The target is immunity protein 70 of a polymorphic toxin system from Burkholderia.

Target sequence: MSVGVRVGSIVDEVGASSFFNSFFSTIWGLLEPKGPGTKYPVVSSEFYEGSVSAQHVEKALEELRAIREELKNFPPTAVIWDYEDRSKQPPWGSDISSDITSMSNYFVSSTGRDLFDLLIEAFDDAKQNKSDVAIEEV

Starting nanobody, numbered sequentially along the chain: EVQLVESGGGLVQAGGSLRLSCVASGIDISKKLMAWYRQPPGNERDWVATIFGENIRYADSVKGRFTVSRDNAKNTLYLQMNSLEPEDTATYYCWDDEYDIWGQGTLVTVSS

All structures here are computed, and every effect on binding is a judgment of the modelled interface rather than a measurement.

## K31Y and E98K

Once K31Y and E98K are made in the starting design, our baseline, the predicted interaction is severely undermined. The binder's K31 forms a salt bridge with target E13, and its E98 hydrogen-bonds to the backbone of target M1. The mutant has no reliable placement. Removing one charge and reversing another could disrupt both contacts, but we cannot separate the effects.

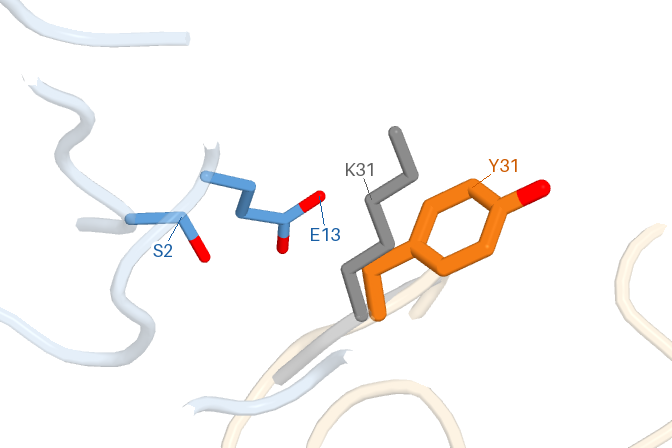
K31Y near target S2 and E13, with the old side chain in gray, the new one in orange and target residues in blue. Here and below, any dashes link polar atoms that lie close in one sampled model; the text goes by what most predictions agree on, which may be fewer bonds.

## K31H

The K31H mutant is predicted to bind about as well as the baseline, which stays unchanged. Histidine gives up the salt bridge and only grazes target S2 and E13, while binder N55 gains a hydrogen bond to the backbone of target V108. The salt bridge therefore seems dispensable.

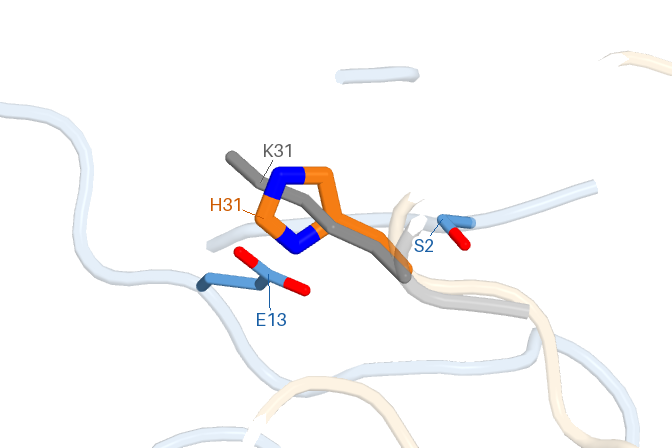
K31H beside target S2 and E13.

## K31H, F52M and E54L

With K31H, F52M and E54L included, the binder is expected to far outbind the baseline, and all three carry forward. H31 now hydrogen-bonds to target E13 and, through its backbone, to target S2. M52 covers the same target patch as phenylalanine: G15, A16, F19 and S110. L54 keeps the backbone-to-backbone hydrogen bond with target S110, and binder N55 again bonds to target V108. Since K31H alone is neutral, the gain probably requires one or both CDR2 replacements.

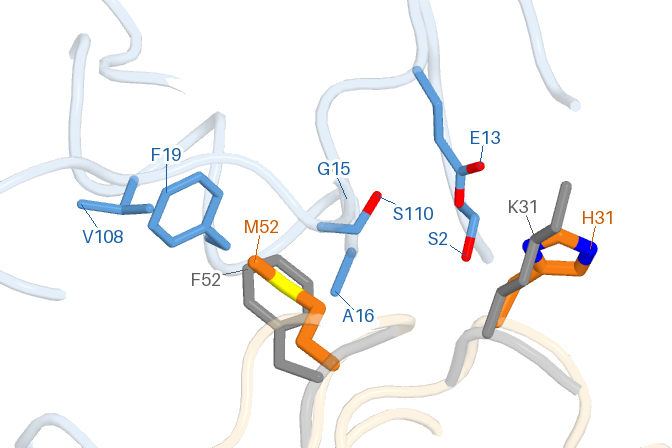
F52M and K31H with target S2, E13, G15, A16, F19 and S110.

## T50V, L54Y and D97N

Due to T50V, L54Y and D97N, the modelled interaction is greatly weakened. In the baseline, T50 rests against target W92, L54 bonds to the backbone of target S110, and D97 hydrogen-bonds to target S18. The mutant finds no dependable pose. A lost hydroxyl, added bulk or a neutralized hydrogen-bond acceptor could each contribute.

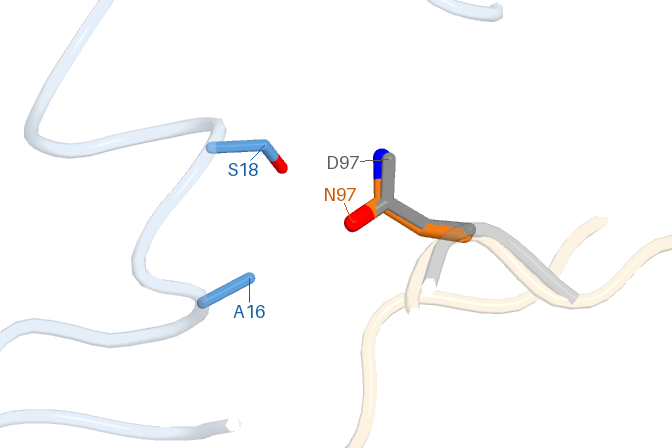
D97N near target A16 and S18, with the mutant laid onto the baseline pose.

## M52F

The M52F replacement sharply compromises predicted affinity. M52 lies against target G15, A16, F19 and S110, and restoring phenylalanine leaves the binder's placement uncertain. This single reversal shows that methionine matters in the current baseline. Its flexible chain may fit the patch better than a rigid ring, although the starting design does accommodate that ring.

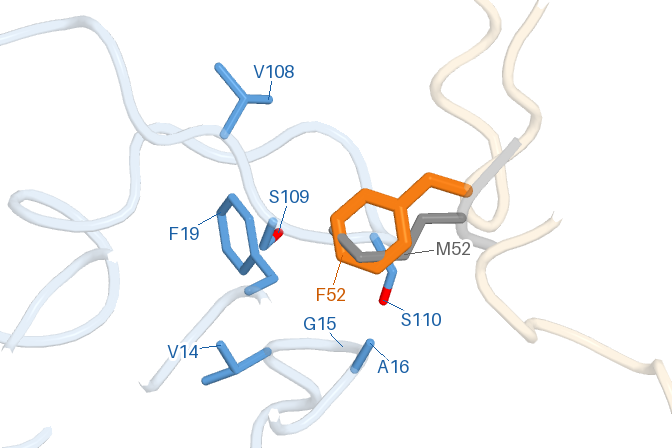
M52F among target G15, A16, F19 and S110.

## L33R, G53D and E98D

Once L33R, G53D and E98D are made, predicted binding falls steeply. In the baseline, L33 contacts target A16 and P91, G53 brushes target S110, and E98 bonds to the backbone of target M1. No trustworthy complex emerges. Arginine brings charge to a nonpolar patch, D53 adds a side chain where there was none, and D98 has a shorter reach, so each is a plausible cause.

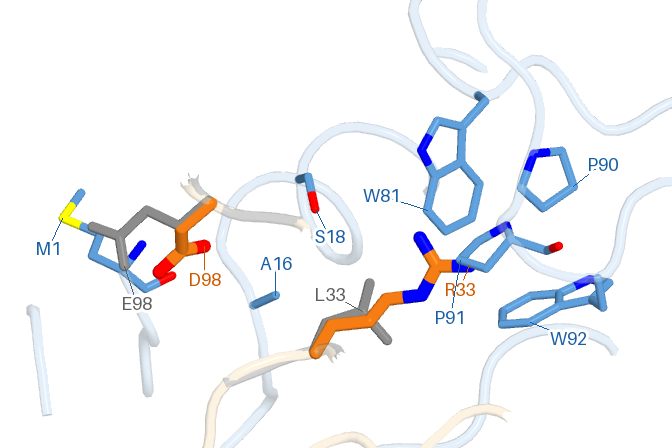
L33R and E98D near target M1, A16 and P91, with the mutant laid onto the baseline pose.

## L54T and R57G

The mutant carrying L54T and R57G is predicted to be much the weaker binder. T54 loses the backbone bond to target S110 and only skims target V108 and G112. Glycine removes most of the contact R57 makes with target W92.

The pose shifts. Binder H31, K32 and T50 find new contacts, but H31 loses its bond to target S2, Y37 its bond to target P91, and W47 its contact with target D95. These losses suggest that CDR2 helps orient the whole nanobody.

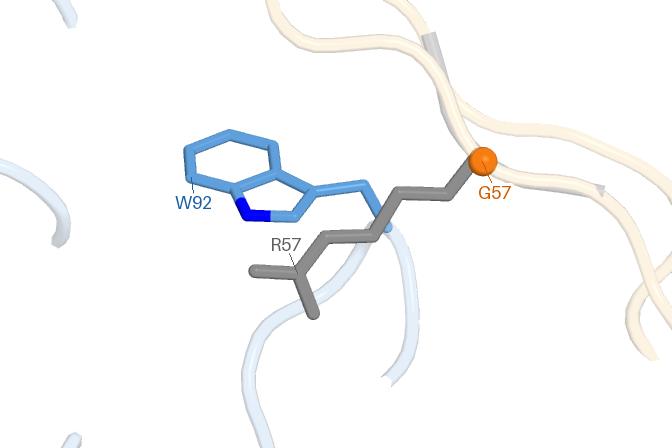
R57G beside target W92, with the old binder laid onto the new pose.

## L33F, R57I and A59L

With L33F, R57I and A59L included, the binder is expected to fall far short of the baseline. Each keeps its target partners: A16 and P91 for F33, W92 for I57, and a glancing contact with D95 for L59. Yet the pose moves, costing binder Y37 and N55 their hydrogen bonds to the backbones of target P91 and V108. Preserving local contacts need not preserve the overall fit.

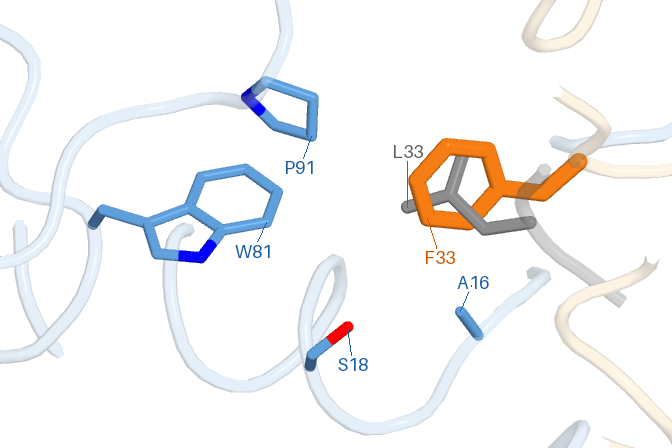
L33F near target A16 and P91.

## N55Y and A59L

Due to N55Y and A59L, the predicted interaction is badly undermined. Binder N55 hydrogen-bonds to the backbones of target V108 and S109, and pairs its own backbone with that of target S110. Tyrosine exchanges this network for packing against target W92 and V108. L59, like alanine, scarcely reaches target D95. The lost hydrogen bonds are the likelier cause, though neither replacement is isolated.

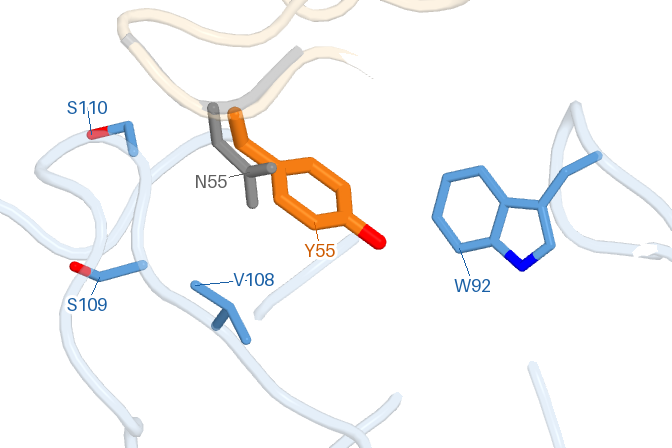
N55Y with target W92, V108, S109 and S110.

## L33W

The L33W replacement greatly lowers predicted affinity. Tryptophan keeps leucine's contacts with target A16 and P91 and extends to target F19, W81 and W92, while binder D60 gains a backbone bond to target D95. However, binder T50 loses target W92, and binder N55 and E98 lose their bonds to target S109 and M1. The large ring appears to make room at its neighbours' expense.

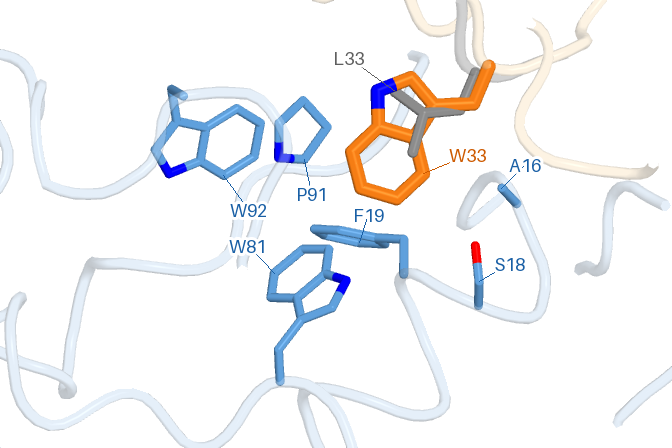
L33W among target A16, F19, W81, P91 and W92.

## L33A

Once L33A is made, the modelled interaction is drastically weakened. The binder no longer settles convincingly, perhaps because a methyl group cannot span target A16 and P91 as leucine does. Together with L33W, this suggests that the site needs a side chain of intermediate size.

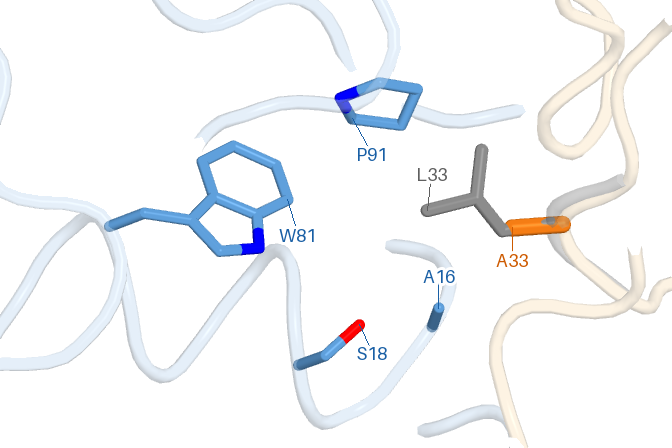
L33A near target A16 and P91, with the mutant laid onto the baseline pose.

## K32A

The K32A mutant is predicted to be the stronger binder and becomes the baseline. Lysine only brushes target M1 and S2, and alanine makes no lasting contact. Binder H31 even loses its backbone bond to target S2, so the contacts do not explain the gain. Removing a positive charge near the target's amino terminus may help.

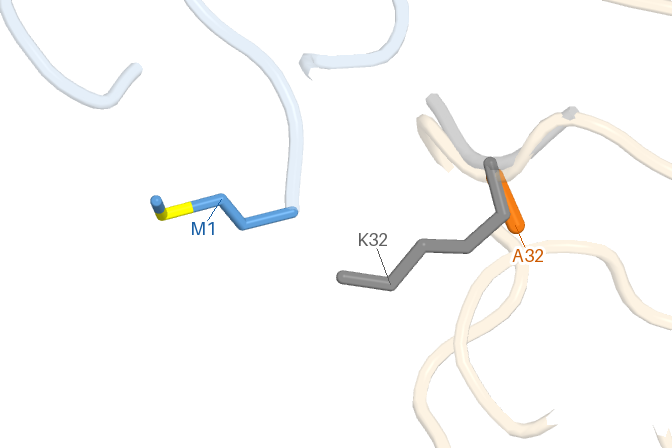
K32A near target M1.

## L33Y, R57K and A59G

With L33Y, R57K and A59G included, the binder is expected to underperform the baseline by a wide margin. In this baseline, L33 touches target A16, R57 lies against target W92 and bonds to the backbone of target Y106, and A59 grazes target D95. The mutant's pose is unresolved. Tyrosine may crowd its site, and lysine keeps the charge but lacks arginine's flat guanidinium group, which suits an aromatic neighbour.

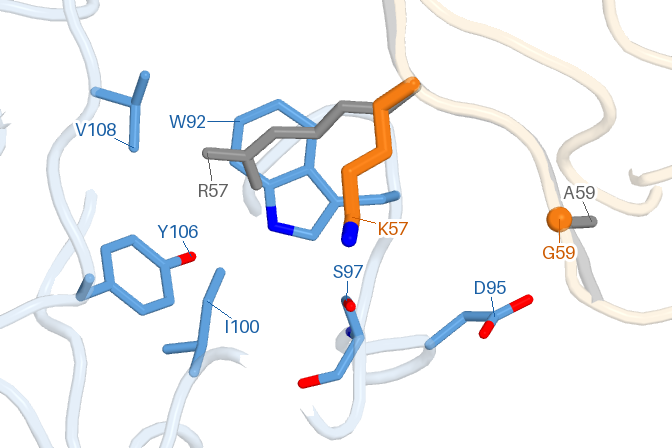
R57K and A59G near target W92, D95 and Y106, with the mutant laid onto the baseline pose.

## S30E and L33M

Due to S30E and L33M, the predicted interaction is reinforced, and both join the baseline. Neither serine nor glutamate at binder position 30 has a steady target contact. M33 reaches target P91 as well as A16, where leucine in the preceding baseline reaches only A16. Binder T50 also gains packing with target P91, and binder E98 with target M1. Methionine's flexible, nonpolar chain is the more obvious explanation, but S30E may contribute.

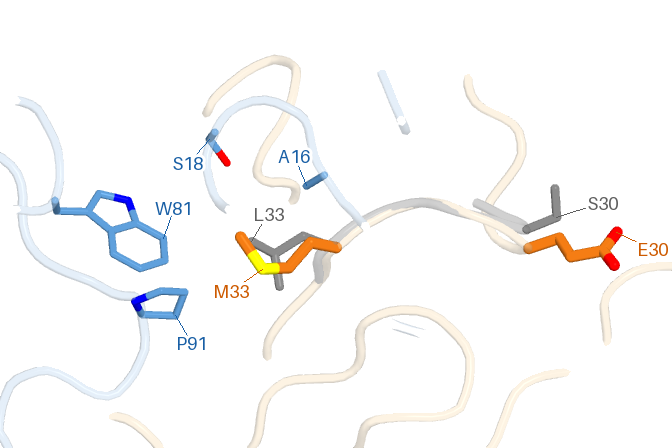
L33M and S30E, with target A16 and P91.

## N55V and W95Y

Together, N55V and W95Y severely compromise predicted affinity. V55 still touches target S110, but the hydrogen bonds to target V108, S109 and S110 disappear. Y95 leaves target P91 and merely grazes target K88. Binder M33 moves from target A16 toward F19, W81 and W92, while binder M52 and E98 lose packing with target S109 and M1. As with N55Y, a side chain without the amide seems a poor partner for exposed backbone, though W95Y may share the cost.

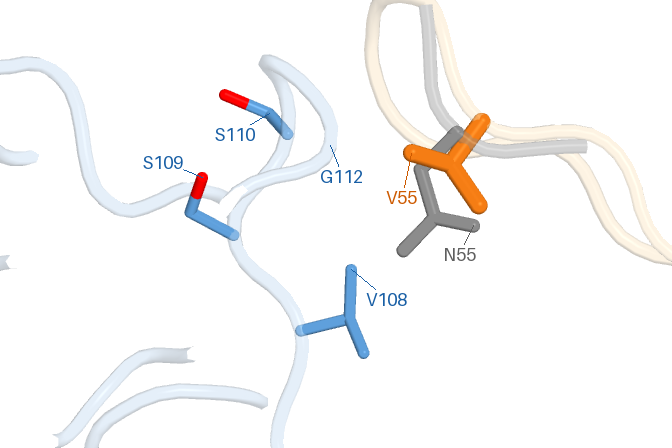
N55V beside target V108, S109 and S110.

## H31N, T50I and R57L

Once H31N, T50I and R57L are made, predicted binding deteriorates sharply. In the baseline, H31 contacts target S2 and bonds to E13, T50 lies against target P91 and W92, and R57 also meets target W92. The mutant cannot be placed with confidence. Every mutant that replaces R57 fares poorly, but each carries other changes, so arginine's importance remains an inference.

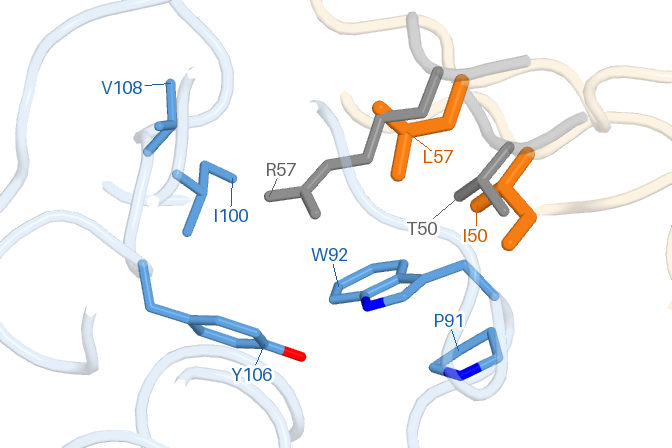
T50I and R57L near target P91 and W92, with the mutant laid onto the baseline pose.

## T50W

The T50W mutant is predicted to be neither stronger nor weaker, so the baseline keeps threonine. Tryptophan contacts the same target residues, P91 and W92, while binder M33 loses P91. This position evidently accepts bulk and can do without a hydroxyl, which cautions against blaming the earlier T50V and T50I results on either property.

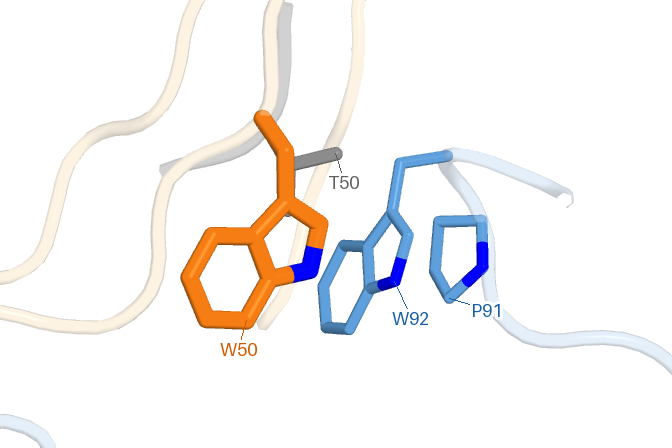
T50W against target P91 and W92.

## H31K, M33L and M52F

With H31K, M33L and M52F restoring three starting residues, the binder is expected to trail the baseline badly. K31 touches target S2 but has no bond to E13. L33 keeps target A16 but loses P91, a contact binder T50 also loses. F52 retains all of methionine's partners. The result agrees with M52F alone, although the contacts do not reveal why phenylalanine is disfavored.

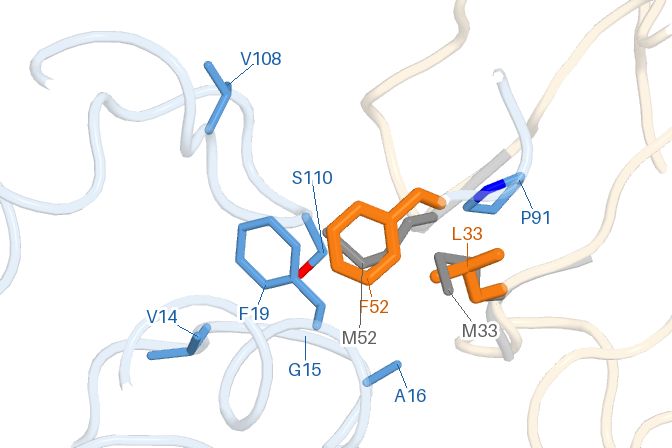
M52F and M33L with target G15, A16, F19, P91 and S110.

## What the target wants

The best design carries S30E, K31H, K32A, L33M, F52M and E54L. It has a confidently modelled interface and is predicted to bind far better than the starting nanobody.

Final sequence: EVQLVESGGGLVQAGGSLRLSCVASGIDIEHAMMAWYRQPPGNERDWVATIMGLNIRYADSVKGRFTVSRDNAKNTLYLQMNSLEPEDTATYYCWDDEYDIWGQGTLVTVSS

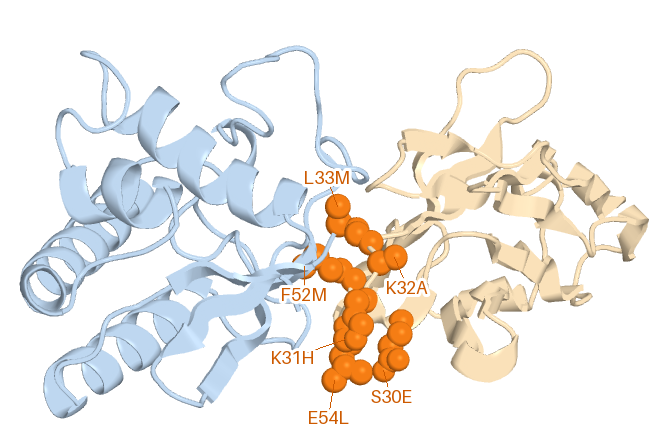
The final complex, with the target in pale blue, the binder in pale orange and side chains that differ from the start as orange spheres.

The predictions favor a nonpolar center built around target P91 and W92. Binder M33, Y37, W47, T50, R57 and W95 surround these residues, with Y37 also bonding to the P91 backbone. Position 33 does best with a medium-sized hydrophobic side chain, while position 50 tolerates threonine or tryptophan. Next to this center, methionine is preferred to phenylalanine at binder position 52, against target G15, A16 and F19.

Around the edge, the predictions favor well-placed hydrogen bonds: the backbone of binder L54 to target S110, the amide of N55 to the backbone of target V108 and S109, H31 to target E13, D97 to target S18, and E98 to target M1. Alanine is preferred to lysine at binder position 32.

The clearest things to avoid are tryptophan or alanine at binder position 33 and phenylalanine at 52. Replacing N55, R57, W95, D97 or E98 also looks risky, though that evidence comes only from combined replacements. Throughout, extra contact is a poor trade in these models when it displaces the hydrogen bonds to the target's backbone.